Reading an antibody interface with YcnE

The target is YcnE, a putative monooxygenase from Bacillota: MKTKENLLLNVTYTTKPGKRTEFIKTLTQLGVVEQSKQESGNIRYDYFYPLNSDDQLYLVEIWEDSKALALHTQTEHYKQLQSCKNEYLMHTQIEKFYICTTQ

The starting binder is an antibody Fv: VH: QVQLVQSGAEVKKPGASVKVSCKASGYDFEFHLIHWVRQAPGQGLEWVGWIYPKLGNTFYAQKFRGRVTMTRDTSISTAYMELSRLRSDDTAVYYCARPFFVIPSQVFVLGPWGRGTLVTVSS VL: QAVLTQPPSVSGAPGQRVTISCTGSSSNGRGFYGIHWYQQLPGTAPKLLIYEDNKRPSGVPDRFSGSKSGTSASLAITGLQAEDEADYYCQSREAAGVNVVFGGGTQLTVL

Backbone model:
């Protein structure tokens, strides 16, 4: 069993009414999703629909450490995500945790 | 069927600008990247950059930054690439291409290509 | 600057097997993502042959195959035919990089 301290981000995007599907389509087509998953320090980068909302999008990110997350925020695909937020989003909530993983 | 129809050949003098068009049909133009790739005579393929038509976001290869501008007109499903301050070594066929997959996990696999637009730069 | 290096030319007789190599040299020391291969017949636009190292899109014959080991990728063509005479390009993207990179191209001659 190996124990490793990783960084978990739970991100909740609240989209403008009717814009959720277009938001995730845009992030996919700009390569934000593909390129984030391909970063060497990325362990998870997955989007989910909440069961009880049409205007929220949940993102789970797991990074090797805080250095990996800092590098992520310097990437062009991160800048592309940031540039489209005003078109699609009303609010972003981020919860940040250090986690230990086993197995 | 997906088609990318490009504008006709152009002859330009050094120092001029050229604007090549790429008209798309058969898919949802706004939501797929358009890549531009050029090929000088007898040479290999060289990536120029991409545009995302919905928002107009662009990304240019380092070599072309400051000289290339990519735009689009979504009302006619057309992407444009403009290259300024032309030199003789800009003589090339300029291709537009779209990502191969419509629902992509890979936006850098190039699929339908236009037939290319020959741009000749000569004095 | 990131580079994908291919031999300038290869040749083979009809029915034989040829391979074309593609070796990456990254500018940031982190390597390359998946390797894609394109065929360009004379006077035409490139056509996708192989994506993500070894996957074939629909309509590409199974005599075309790809593989990758470390920083090197290979396109293999078996049962070589006259119509395979073309230029072949590998393409990738540098890990942690943003640019699409093409190899220099390989001219295949069928003797």
């Amino acid at each position: 069993m190996k124990t490793k301290e990783n960084l978990l981000l739970n991100v909740t995007y609240t989209t403008k009414p009717g814009k959720r599907t277009e938001f995730i389509k845009t992030l996919t087509q700009l390569g934000v999703v593909e390129q984030s998953k391909q970063e060497s320090g990325n362990i998870r980068y997955d989007y989910f629909y909440p069961l009880n909302s049409d205007d929220q999008l949940y993102l789970v990110e797991i990074w090797e450490d805080s250095k990996a997350l800092a590098l992520h925020t310097q990437t062009e695909h991160y800048k592309q995500l940031q540039s489209c937020k005003n078109e699609y989003l009303m609010h972003t909530q981020i919860e940040k945790f250090y986690i230990c993983t086993t197995q | 069927q997906v088609q990318l129809v490009q504008s006709g050949a152009e002859v330009k003098k050094p120092g001029a600008s050229v604007k090549v068009s790429c008209k798309a049909s058969g898919y949802d133009f706004e939501f797929h990247l358009i890549h531009w790739v050029r090929q000088a005579p007898g040479q290999g393929l060289e990536w120029v950059g991409w545009i995302y038509p919905k928002l107009g976001n662009t990304f240019y290869a380092q070599k072309f930054r400051g000289r290339v501008t990519m735009t689009r007109d979504t009302s006619i499903s057309t992407a444009y690439m403009e290259l300024s301050r032309l030199r003789s070594d800009d003589t090339a066929v300029y291709y537009c291409a779209r990502p191969f997959f419509v629902i992509p996990s890979q936006v850098f696999v190039l699929g339908p290509w236009g037939r290319g637009t020959l741009v000749t730069v000569s004095s | 600057q990131a580079v994908l290096t291919q031999p300038p030319s290869v040749s083979g007789a009809p029915g034989q097997r040829v391979t074309i190599s593609c070796t990456g040299s990254s500018s940031n020391g982190r390597g390359f993502y998946g390797i894609h291969w394109y065929q360009q017949l004379p006077g035409t636009a490139p056509k996708l042959l192989i994506y993500e190292d070894n996957k074939r899109p629909s309509g590409v014959p199974d005599r075309f195959s790809g593989s990758k080991s470390g920083t090197s990728a290979s396109l293999a063509i078996t049962g070589l035919q006259a119509e395979d005479e073309a230029d072949y390009y590998c393409q990738s993207r540098e890990a942690a990089g943003v640019n699409v990179v093409f190899g220099g191209g390989t001219q295949l001659t069928v003797l």

Binder residues carry H: for the heavy chain or L: for the light chain, numbered sequentially along each; target residues have no prefix. All structures and binding outcomes here come from computation, and none is measured.

The site is mostly helical, spanning parts of E22 to S40 and E76 to Y88. Charged and polar side chains surround hydrophobic spots such as L30. The heavy chain supplies most of the starting contacts, while the light chain reaches Q35, Q38 and E76. Each variant is compared with the baseline, the best design so far.

Q: What happens with H:Y52D and L:R93Y?

A: Predicted affinity falls sharply. In the baseline, H:Y52 in CDR-H2 hydrogen-bonds to T26 and rests against T26, Q29 and L30, while L:R93 in CDR-L3 lies along Q35 and hydrogen-bonds to Q38. The variant has no reliable binding geometry, but a carboxylate beside L30 and the loss of arginine's reach could both hurt.

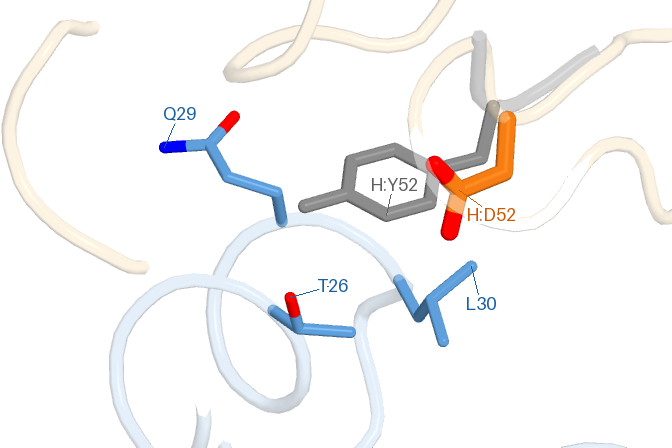
H:Y52D is overlaid on the baseline pose near T26, Q29 and L30, with the old side chain gray, the new one orange and target residues blue. Only one of the repeated predictions is pictured each time, with dashes for its possible hydrogen bonds; the discussion ignores those that don't recur across predictions.

Q: How do H:P104Y and H:Q106N fare in CDR-H3?

A: Predicted affinity holds about level, so the baseline stays. The tyrosine only grazes T28, where proline sat snugly, but the asparagine meets E34 more closely than glutamine did, and H:N57 gains contact with L30. These shifts may cancel.

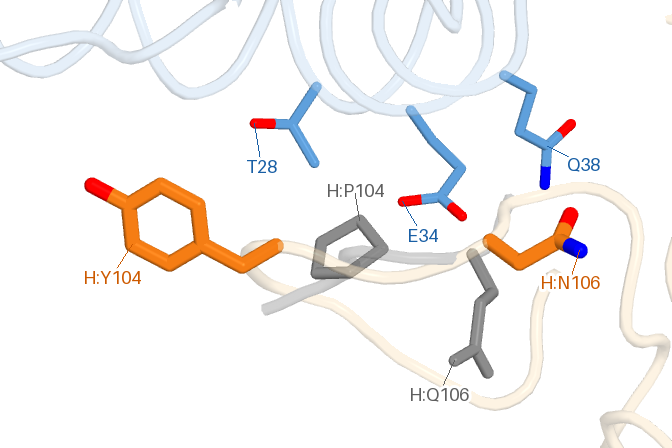
H:P104Y and H:Q106N appear near T28, E34 and Q38, with the old binder overlaid on the new pose.

Q: What about H:L33K with H:F108I?

A: This variant is predicted to bind more weakly. The lysine in CDR-H1 merely brushes Q29 and L30, adding charge without a salt bridge. In CDR-H3, isoleucine loses the phenylalanine's contact with Q35, and H:V107 no longer lies against Q29. Either edit could be responsible.

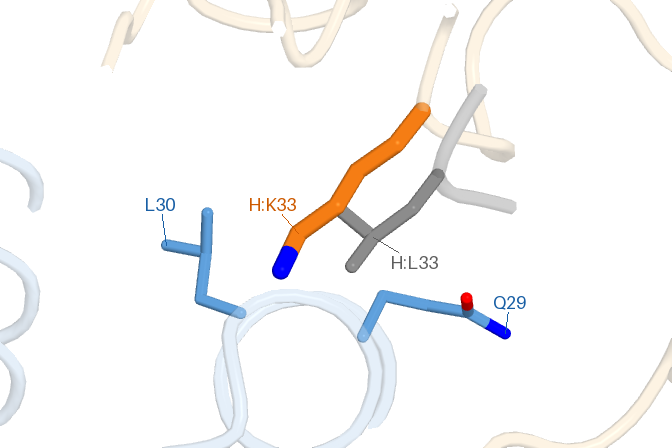
H:L33K is shown beside Q29 and L30.

Q: What follows from H:D28Y and H:L33F in CDR-H1?

A: There is a large fall in predicted affinity. Tyrosine cannot keep the salt bridge from H:D28 to K25, and phenylalanine adds bulk where H:L33 skims Q29. The complex is too uncertain to tell which matters more.

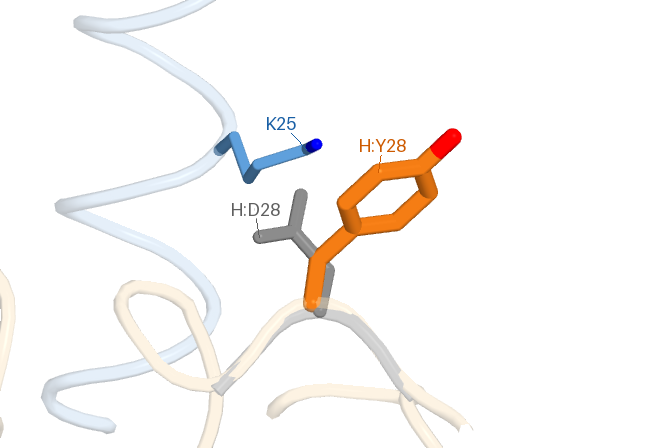
H:D28Y is overlaid on the baseline pose beside K25.

Q: How do H:H32Y and H:Q106A compare with the baseline?

A: Predicted affinity is essentially unchanged, and neither edit is kept. Tyrosine, like histidine, only brushes Q29, and alanine gives up a faint contact with E34. Both original side chains appear to contribute little directly.

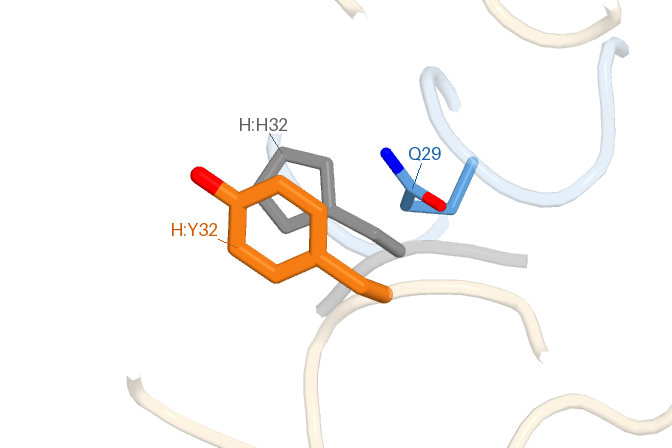
H:H32Y is shown beside Q29.

Q: What do H:F31S and L:Y33Q do?

A: The variant is predicted to bind far more weakly. In the baseline, H:F31 lies against E22 and K25, and L:Y33 in CDR-L1 against Q38. Aromatic rings can cover the carbon stretches of such long polar side chains. Serine and glutamine probably offer less cover, although the variant cannot be placed with confidence.

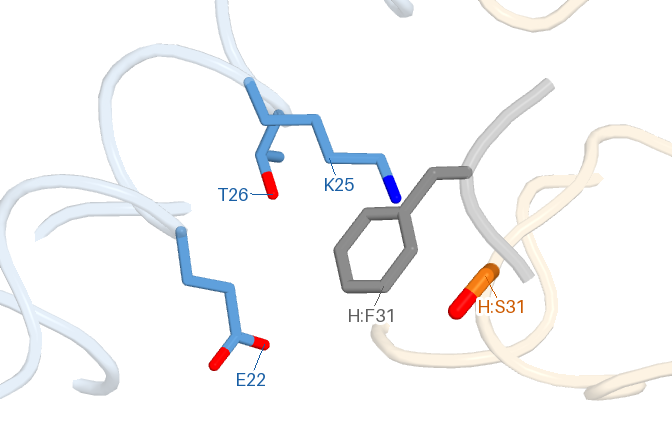
H:F31S is shown with E22, K25 and T26.

Q: And H:Q106R together with H:V107Y?

A: Predicted affinity falls steeply. Arginine might seem a natural partner for E34, but no dependable arrangement emerges to support that pairing. H:V107 fits against Q29 in the baseline, and enlarging both neighbours may crowd CDR-H3.

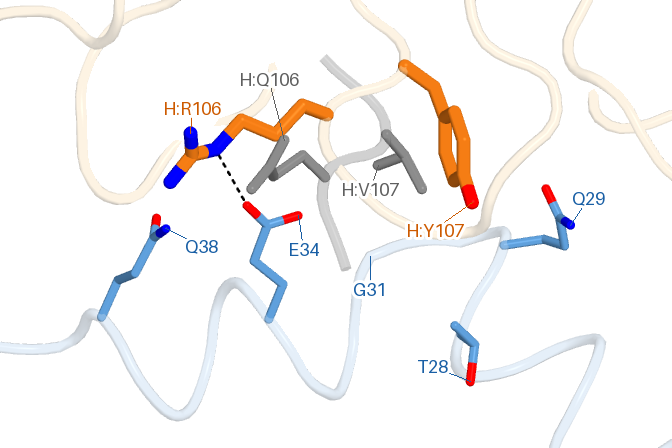
H:V107Y and H:Q106R are shown with T28, Q29, G31, E34 and Q38.

Q: What is the effect of H:K54P and H:Q106G?

A: Binding is predicted to be much weaker. Proline removes the charge that pairs H:K54 with E22 and constrains the CDR-H2 backbone, while glycine may loosen CDR-H3 near E34. With the variant's placement unresolved, these explanations remain inferences.

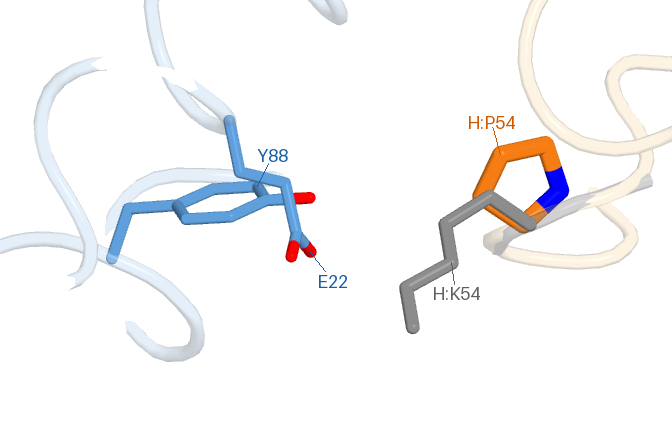
H:K54P is overlaid on the baseline pose near E22 and Y88.

Q: How does H:L55K with L:R93Q turn out?

A: Predicted affinity falls a long way. H:L55 nestles against C84, E87 and Y88, a patch that may prefer a hydrophobic partner despite the charge on E87. Glutamine is shorter than L:R93 and may miss Q35 and Q38. No trustworthy complex separates these effects.

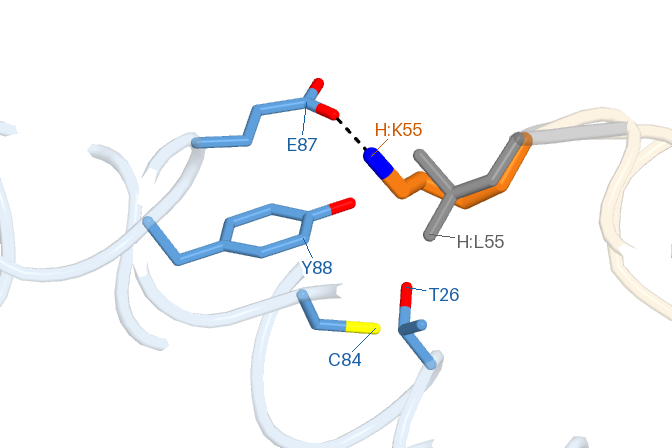
H:L55K is shown with T26, C84, E87 and Y88.

Q: What comes of H:W50N and L:Y33H?

A: The variant is predicted to bind more weakly. H:W50 in CDR-H2 spans L30 and Q80, and L:Y33 covers Q38. Both replacements are smaller and probably bury less surface, though their own contacts are uncertain.

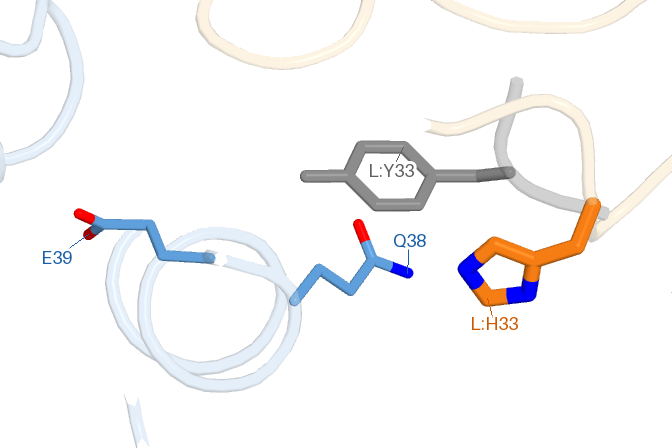
L:Y33H is overlaid on the baseline pose near Q38 and E39.

Q: What about H:G111D and L:V98Y?

A: Predicted affinity rises, and both edits enter the baseline. Valine in CDR-L3 reached only E76. Tyrosine lies against L30, Q35, E76, H77 and Q80 and hydrogen-bonds to the L30 backbone, its ring and hydroxyl linking both stretches of the site. That is a plausible source of the gain. Neither H:G111 nor H:D111 holds a target contact, but an indirect effect on CDR-H3 cannot be excluded.

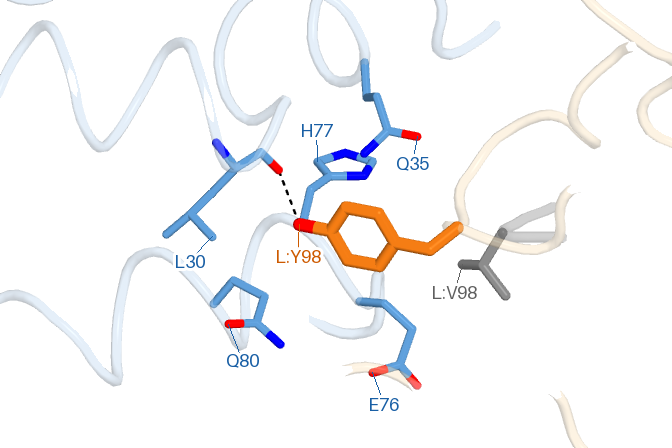
L:V98Y is shown with L30, Q35, E76, H77 and Q80.

Q: What happens with H:H32L and H:F101G?

A: The variant is predicted to bind more tightly and becomes the baseline. Both new residues only graze Q29, and the removed phenylalanine had no lasting target contact. Elsewhere, H:P104 gains contact with E34, H:V107 with T28, and L:A96 with Q38. The edits may let the loops settle closer to the target.

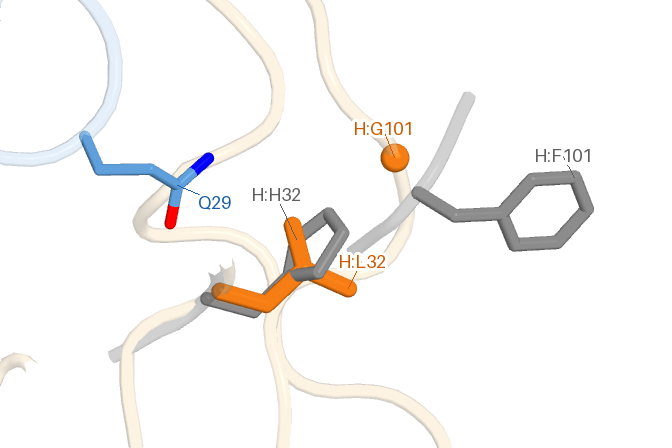
H:H32L and H:F101G are shown near Q29.

Q: How do H:L110F and L:G97S fare?

A: Predicted affinity rises, and both are carried forward. Neither H:L110 nor H:F110 engages the target. L:G97 made a backbone hydrogen bond to Q35, which serine only brushes, while L:A95 gains contact with Q38. These contacts do not clearly explain the improvement.

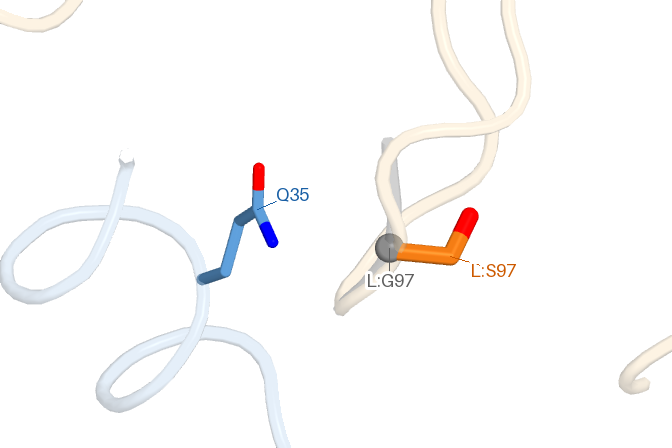
L:G97S is shown beside Q35.

Q: What do H:Y52A and H:N57D do?

A: They bring a steep fall in predicted affinity. Alanine lacks the ring and hydroxyl that engage T26, Q29 and L30. H:N57 hydrogen-bonds to Q80 and S83, and aspartate trades its donor group for a negative charge. Either change could disrupt CDR-H2, and the variant has no reliable placement.

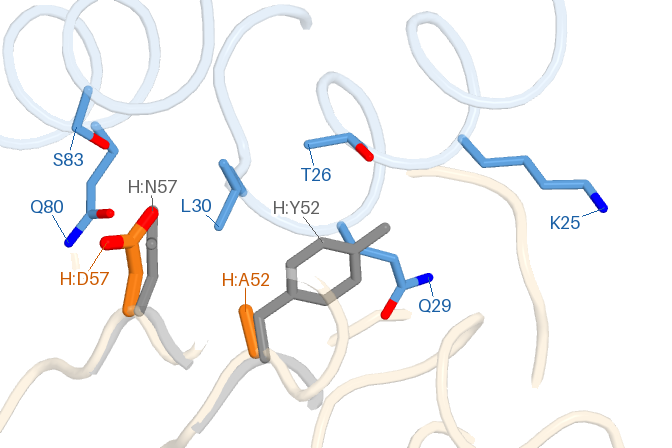
H:Y52A and H:N57D are overlaid on the baseline pose near T26, Q29, L30, Q80 and S83.

Q: And H:L33K with H:Y52N?

A: This variant is predicted to bind far more weakly. In the current baseline, H:L33 rests against Q29 and makes a backbone hydrogen bond to it, so lysine may disturb a close fit. Asparagine is probably too small to cover T26, Q29 and L30 as H:Y52 does. The new contacts are too uncertain to read.

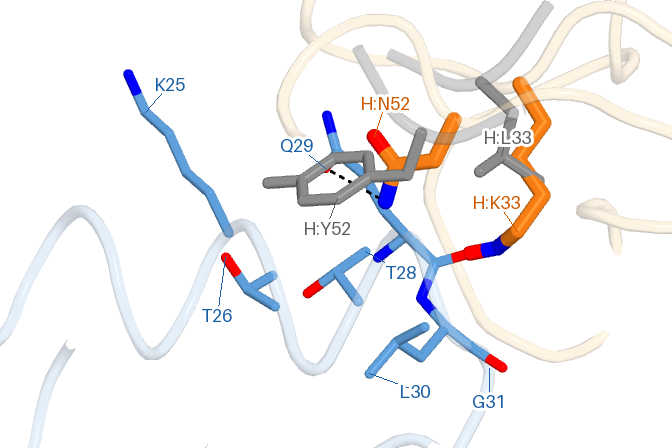
H:Y52N and H:L33K are shown with K25, T26, T28, Q29, L30 and G31.

The best design overall carries H:H32L, H:F101G, H:L110F, H:G111D, L:G97S and L:V98Y. It is predicted to bind far more tightly than the start, with a confidently modelled interface.

Its sequence is: VH: QVQLVQSGAEVKKPGASVKVSCKASGYDFEFLLIHWVRQAPGQGLEWVGWIYPKLGNTFYAQKFRGRVTMTRDTSISTAYMELSRLRSDDTAVYYCARPFGVIPSQVFVFDPWGRGTLVTVSS VL: QAVLTQPPSVSGAPGQRVTISCTGSSSNGRGFYGIHWYQQLPGTAPKLLIYEDNKRPSGVPDRFSGSKSGTSASLAITGLQAEDEADYYCQSREAASYNVVFGGGTQLTVL

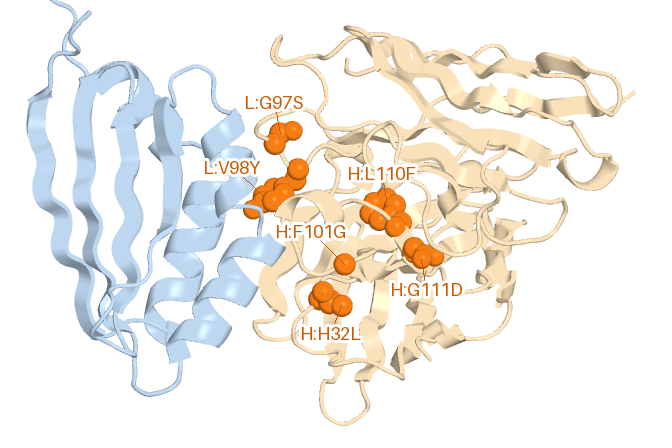
The whole final complex shows the target in pale blue and the binder in pale orange, with side chains that differ from the start as orange spheres.

For this target, the predictions favor aromatic side chains around L30: H:W50, H:Y52 and L:Y98, with the tyrosines also supplying hydrogen bonds. They favor further rings at H:F31, against E22 and K25, and at L:Y33, which covers Q38 and now hydrogen-bonds to E34. Aliphatic side chains suit H:L33 and H:V107 near Q29, and H:L55 near C84 and Y88.

The favored polar partners are a positive H:K54 for E22, a neutral amide at H:N57 for Q80 and S83, and a long hydrogen-bond donor at L:R93 for Q38. L:R30 extends the final interface to E39 and S40, while H:H32, H:P104 and H:Q106 of the starting design tolerate some substitution.

Because the edits come in pairs, each preference is an inference. Taken together, the predictions argue against shrinking the contacting aromatics, putting charge at hydrophobic contacts, removing matched polar partners, or adding bulk at H:Q106 and H:V107 together.